Refining a minibinder against a DUF985 domain-containing protein

The target is a DUF985 domain-containing protein, or possibly one domain of it. The site lies mainly on strands and neighboring loops, mixing nonpolar side chains with charged groups and exposed backbone.

Target sequence: MKILLLFLVGALLLRAAPPTPADPRARELISTLQLDYLPGESGYFGLLGRSAQTVEQAGRQLAAQSRIHYLLTAEAPVNYLHWLASDDTHILLEGGPVDYFIFHPGGTVDRVTLGPDVAAGQQRVVAIPGGCWKALRLHPGAGYVLLVNVLSPEWTPDRVKIGAGEEFLQQYTDRAPWATAATLRELIGPNFRP

The starting binder, a helical protein of 87 residues: MTLKELIKKLGKFGINKARMEKALEIVESLDIDDVEEVKKFLKENSGSPLAKALYSARMKAYYSKDDFEEVFGEDNDGLELLDELFK

Backbone model:
């Protein structure tokens, strides 16, 4: 009883990574690029680098940009809703398609698709202005998507928000046909704050 | 805690094992007790395995503070140390 309880508590305290991807290429990318699971937002990431150039932001110096690999898999298909102060550019490397759900501070919403089929309206580069909320959802049937995201200025923990609640729903529900309350709750995922 | 103590435990925090092995090789070449030397290294070598490991730990700790405390103990100063390294 005690040993089993401690084992269960230990498993609950360490946020579990999703199951190993069934897609062989996704497994290869995680291993070869040495990607780590990102708790909270979900997906896998690895730092590519930070600019040696700096910019001043609110009385401090930040690297002018930072770059990461980012990977979604069929087992972790949602990059859960988060807010960034910085401009964020996503560049497709392989796989997809993946949808972006972008929520502007003025209350408008956009949906764009990152993917290889330009003739179908997919984009190979998606830019999200600073001050927006965003989430990503890998298309059903896609095994993975690998992209680079570039933040300008660099990622710092104090310039990021994750999770939202009823005020977000009140602001954005029905602002487009896709933006139903059910969809917004799915995009917030485990980070919903009642 | 010391930076050496922090780095030794990062594998338990779920940082990629192969990256940790490469990061430890770099640690052997630095005066790890000189925080300013390490900060300079991280600024000049942001693509290195050590920079990637510490950055990953910092980012993960932000989203999983409970997991970080499970590895490093409650009321540890590891997150403050990670933040300082990237200033």
């Amino acid at each position: 009883m005690k040993i089993l309880l401690l084992f269960l508590v230990g498993a609950l305290l360490l946020r579990a990574a999703p199951p190993t991807p069934a897609d062989p290429r996704a497994r290869e990318l995680i291993s070869t690029l040495q990607l780590d699971y990102l708790p909270g937002e979900s997906g896998y990431f690895g730092l590519l680098g930070r600019s040696a150039q700096t910019v001043e932001q609110a009385g401090r110096q930040l690297a002018a940009q930072s770059r990461i690999h980012y990977l979604l898999t069929a087992e972790a298909p949602v990059n859960y809703l988060h807010w960034l102060a910085s401009d964020d550019t996503h560049i497709l490397l392989e796989g997809g398609p993946v949808d972006y759900f972008i929520f502007h501070p003025g209350g408008t919403v956009d949906r764009v698709t990152l993917g290889p089929d330009v003739a179908a309206g997919q984009q190979r580069v998606v830019a999200i202005p600073g001050g927006c909320w965003k989430a990503l959802r890998l298309h059903p049937g896609a095994g993975y998507v690998l992209l680079v995201n570039v933040l300008s200025p660099e990622w710092t923990p104090d310039r990021v928000k994750i999770g939202a609640g009823e005020e977000f729903l009140q602001q954005y529900t029905d602002r487009a046909p896709w933006a139903t309350a059910a969809t917004l709750r799915e995009l917030i995922g485990p980070n919903f704050r009642p | 805690m010391t930076l050496k103590e922090l780095i030794k435990k990062l594998g338990k925090f779920g940082i990629n094992k192969a990256r940790m092995e490469k990061a430890l090789e770099i640690v052997e070449s630095l005066d790890i007790d000189d925080v300013e030397e390490v900060k300079k290294f991280l600024k000049e070598n942001s693509g290195s395995p050590l920079a990637k490991a510490l950055y990953s730990a910092r980012m993960k700790a932000y989203y999983s503070k409970d997991d970080f405390e499970e590895v490093f103990g409650e009321d540890n100063d590891g997150l403050e140390l990670l933040d300082e390294l990237f200033k």

All structures and outcomes here are computed, with effects on binding inferred by scoring predicted interfaces. Each mutant is made from the running best and replaces it only if superior.

The first mutant is S56→K/K60→N/Y62→F, in the binder's fourth helix. S56 hydrogen-bonds to target D36, K60 rests on target P39 and F45, and Y62 hydrogen-bonds to the target backbone at P157 and V160. It is far inferior by the score. The binder shifts, those bonds disappear, and N60 loses target F45. Lysine may be too long to replace serine, though no substitution is isolated.

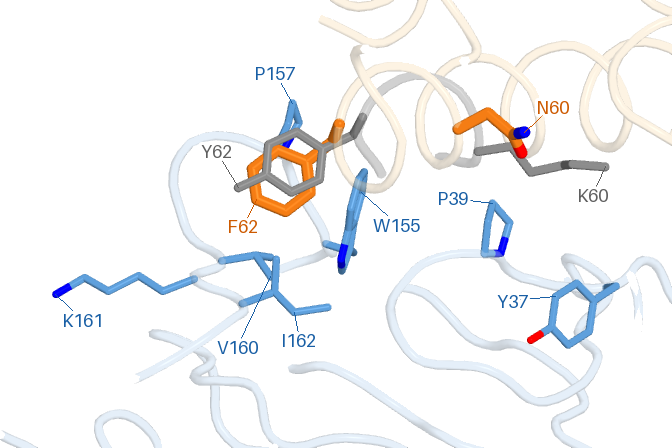
Y62→F and K60→N near target P39, W155, P157 and V160, with old side chains gray, new ones orange and target residues blue. Here and below, any dashes link polar atoms that lie close in one sampled model; a bond that most other predictions lack is treated as absent in the text.

L42→I alters a third-helix residue that only grazes target R50. The score is essentially unchanged. I42 makes no lasting target contact, suggesting a peripheral position.

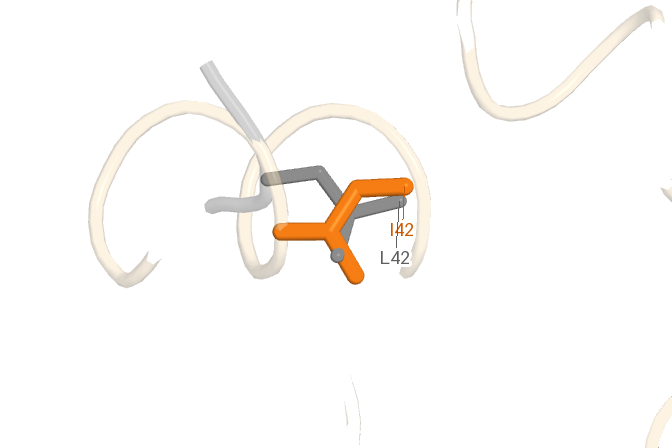
L42→I, with no target residue close enough to draw.

In K52→R/S64→A, the fourth-helix lysine lies against target L47 and the loop serine against target P39. This mutant ties with the start, which stays the running best. R52 adds hydrogen bonds to the target backbone at L33 and L47, while A64 keeps the proline contact. The contacts do not explain why nothing is gained.

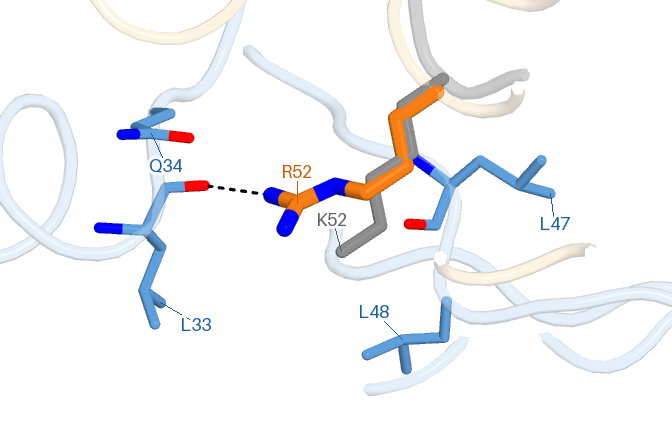
K52→R beside target L33, Q34 and L47.

Y63→D/S64→F changes that serine along with Y63, which sits among target L38, P39 and I162 and hydrogen-bonds to target E41. By the score, the pair is inferior by a wide margin. The binder moves, and D63 loses target P39 and I162 while bringing its negative charge near target E41. Repulsion and lost ring packing probably outweigh its new backbone bonds, although bulky F64 may contribute.

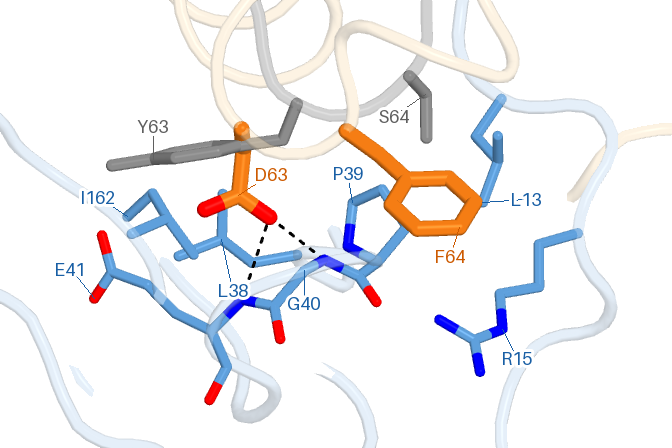
Y63→D and S64→F among target R15, L38, P39, E41 and I162.

Next comes R19→K/K60→I/S64→A. R19, in the second helix, forms a salt bridge with target D36 and bonds to the target backbone at L33 and Q34; K60 and S64 both touch target P39. The mutant is superior by the score and becomes the running best. K19 keeps the bridge and the Q34 bond, I60 covers target P39 and F45, and A64 stays on the proline. Nonpolar side chains plausibly suit this patch better, but the credit belongs to the set.

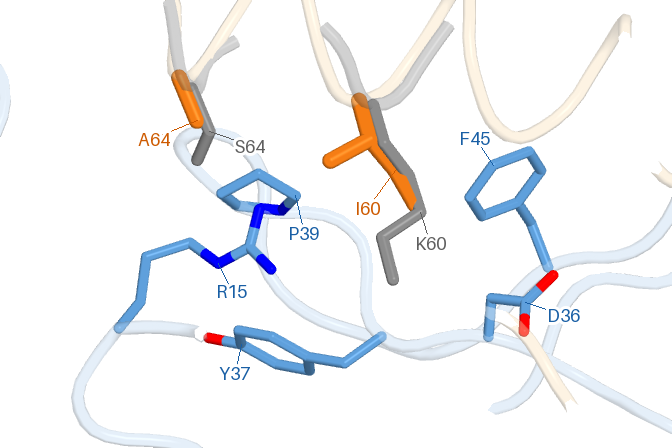
K60→I and S64→A near target P39 and F45.

K19→R/S46→P/K87→E restores the arginine, changes the binder's last residue, which has no stable target contact, and replaces loop residue S46, which touches target G49 and R50 and bonds to the latter's backbone. The result is inferior by the score. R19 retains the salt bridge, but P46 only skims the strand. Proline cannot donate a hydrogen bond, a possible cause.

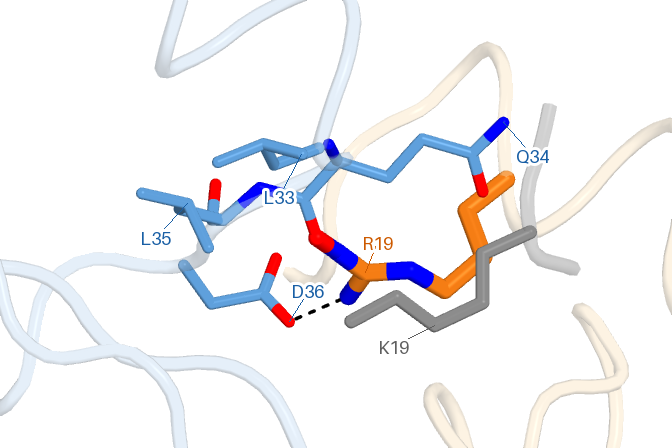
K19→R beside target Q34 and D36.

In F13→I/N16→Q/R58→L, first-helix F13 brushes target L14, loop residue N16 touches target Q34 and bonds through its backbone to target D36, and fourth-helix R58 leans on target W155. This mutant proves far inferior by the score. It cannot be placed reliably on the target, so there are no contacts to explain the drop.

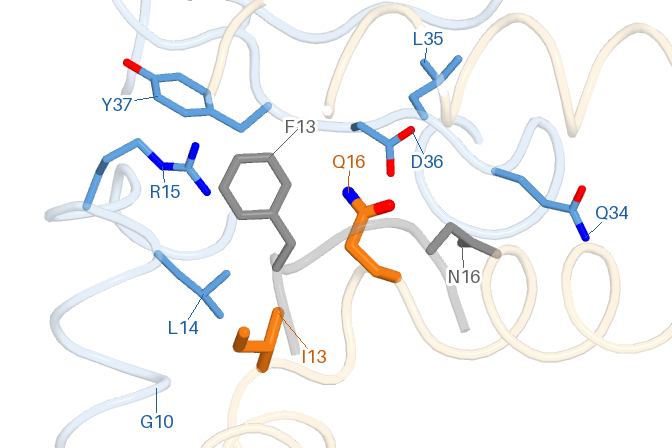
N16→Q and F13→I, overlaid on the earlier pose, near target L14, Q34 and D36.

Y55→R/F86→W replaces two aromatics: fourth-helix Y55 on target L47, and F86, near the chain's end, which touches and hydrogen-bonds to target R50. The score marks it as greatly inferior. R55 still meets the leucine, but the binder shifts, and both W86 and S46 lose target R50. Either substitution could have unseated this edge.

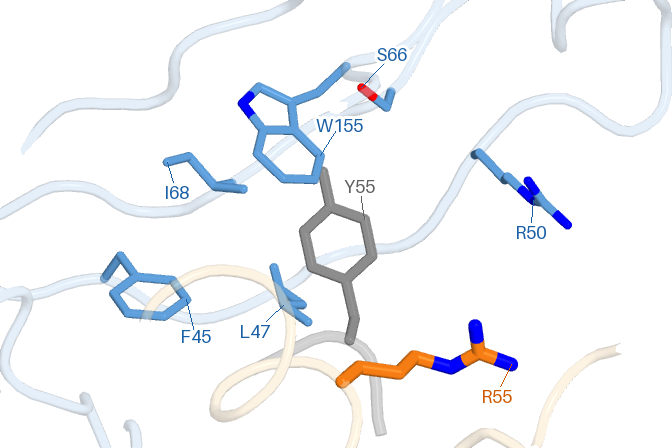
Y55→R among target F45, L47, R50 and W155.

N16→R/S46→L/E70→I revisits the loop residues bonded to target D36 and R50, and changes fifth-helix E70, which has no steady partner. It is far inferior by the score. R16 and L46 still touch the target, but both hydrogen bonds vanish, suggesting that these loops need compact polar residues.

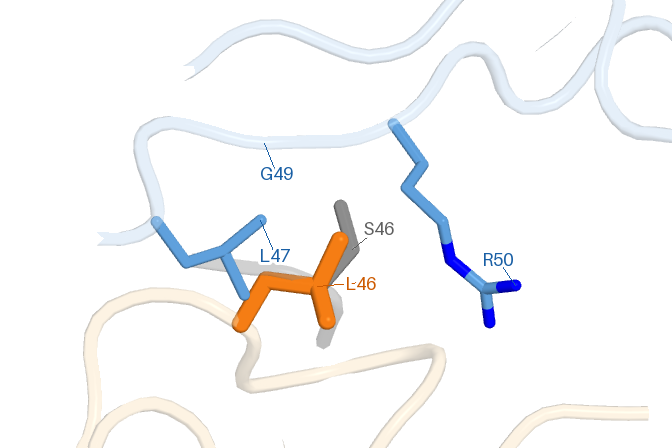
S46→L beside target L47, G49 and R50.

K52→R now appears alone, replacing the lysine on target L47. Superior by the score, it is carried forward. R52 keeps that packing and hydrogen-bonds to the target backbone at L33, Q34 and L47, plus the side chain of target Q34. Arginine's branched tip can serve several acceptors. The Q34 bonds were absent in the earlier tie, so the benefit may depend on neighbors such as binder K19.

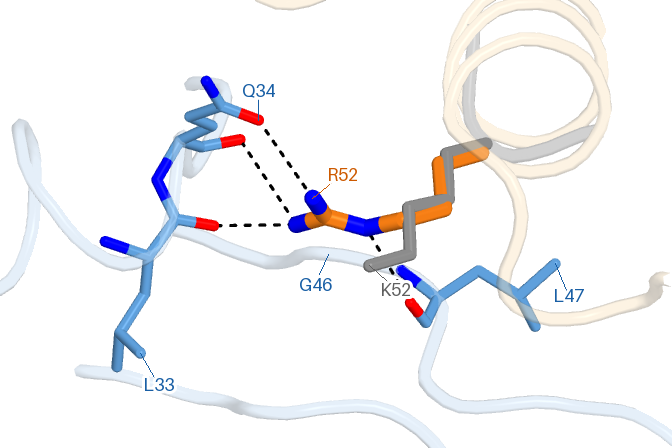
K52→R with target L33, Q34, G46 and L47.

N16→D/E70→R alters the charge of the loop residue against target Q34 and D36, and of the unpartnered glutamate. The mutant is about level by the score and is not kept. D16 preserves asparagine's contacts, probably through its similar shape, and R70 finds no partner.

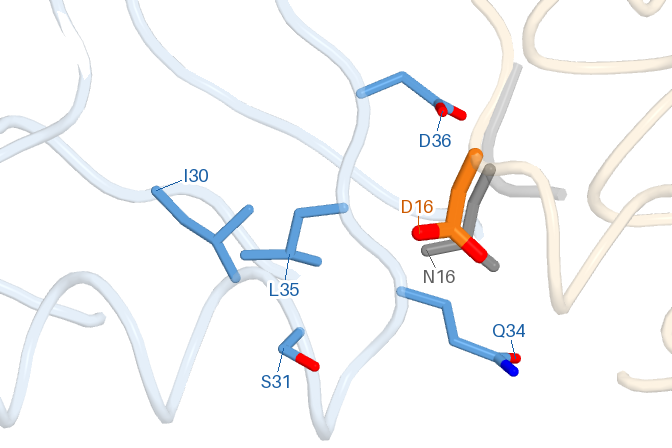
N16→D near target Q34, L35 and D36.

I15→A/R52→M trims a loop residue that grazes target D36 and replaces the arginine bonded to target L33, Q34 and L47. By the score, this is inferior. A15 still grazes the aspartate, while M52 touches target Q34 and G46 without hydrogen bonds, the likelier source of the loss.

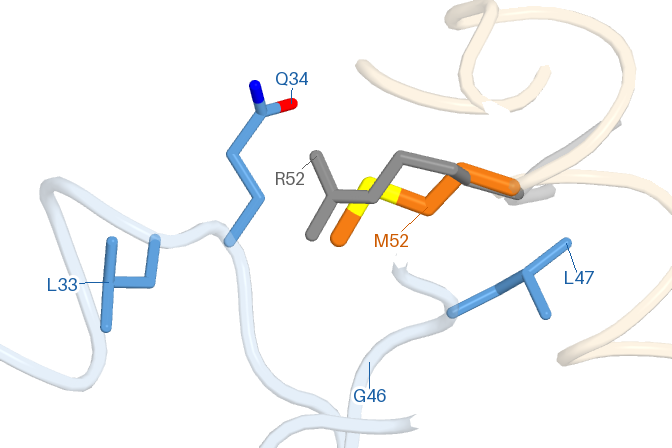
R52→M beside target Q34, G46 and L47.

K19→R/Y62→F changes the lysine paired with target D36 and the tyrosine on target P157. The pair comes out inferior by the score. R19 keeps the bridge and F62 adds target W155 and V160, but binder R52 loses its bond to the target Q34 side chain, and binder R58 leaves the tryptophan. The two arginines may crowd each other.

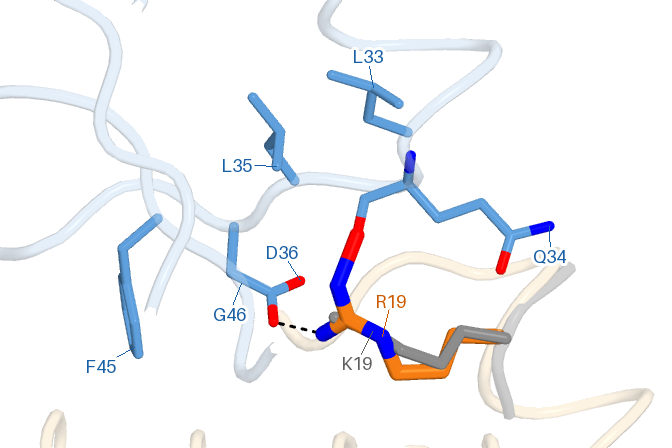
K19→R near target L33, Q34 and D36.

M20→L/G78→A alters the second and sixth helices at positions without steady target contact. The mutant is superior by the score and becomes the running best. Neither new residue engages the target, though binder Y55 gains target F45 and binder R58 loses target W155. The contacts offer no clear explanation; the pair may steady the fold, as alanine favors helices more than glycine does.

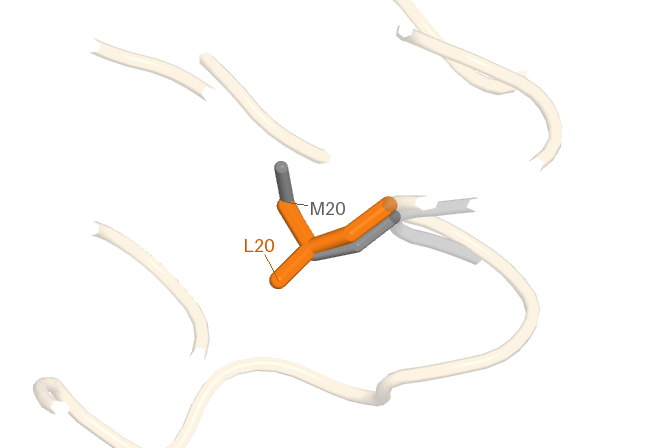
M20→L, with no target residue within drawing distance.

Y62→F alone removes the hydroxyl from the ring on target P157. The score hardly moves, and tyrosine stays. F62 again adds target W155 and V160. The hydroxyl seems dispensable, which points toward K19→R as the liability when the two were combined.

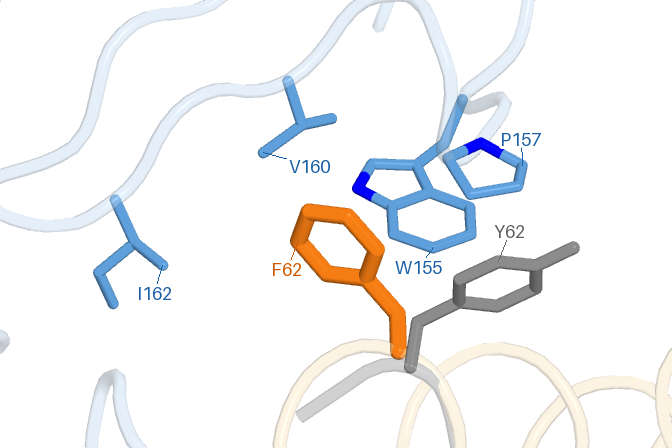
Y62→F among target W155, P157, V160 and I162.

The overall best carries R19→K/M20→L/K52→R/K60→I/S64→A/G78→A. It is far superior to the start by the score, and its interface is predicted with confidence.

Final sequence: MTLKELIKKLGKFGINKAKLEKALEIVESLDIDDVEEVKKFLKENSGSPLARALYSARMIAYYAKDDFEEVFGEDNDALELLDELFK

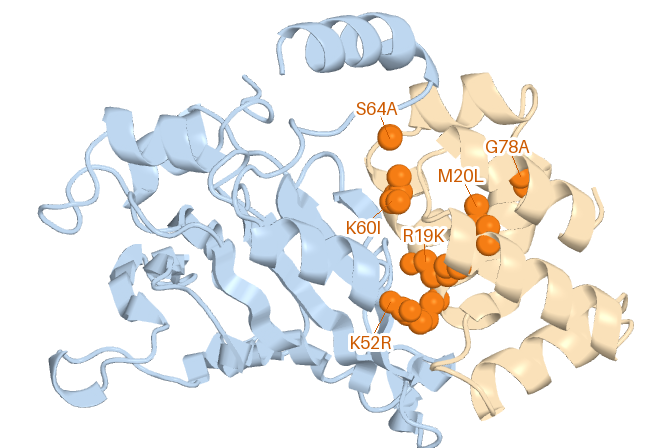
The final complex, with the target pale blue, the binder pale orange and side chains that differ from the start as orange spheres.

Against this target, the predictions favor a helix with a largely nonpolar face: binder Y55, M59 and I60, followed by a small A64, covering target L38, P39, F45, L47 and W155. Binder Y63 supplies both ring packing and a hydrogen bond to target E41, while either tyrosine or phenylalanine serves at position 62. Around that face, they favor polar binder residues: asparagine or aspartate at 16, lysine at 19 and serine at 56 toward target D36, serine at 46 for the target R50 backbone, and arginine at 52, alongside K19, for target L33, Q34 and L47.

Judging from combined substitutions, the predictions disfavor negative charge near target E41, long side chains at binder positions 16 and 56, loss of hydrogen bonding at 46 or 52, and the Y55→R/F86→W pairing.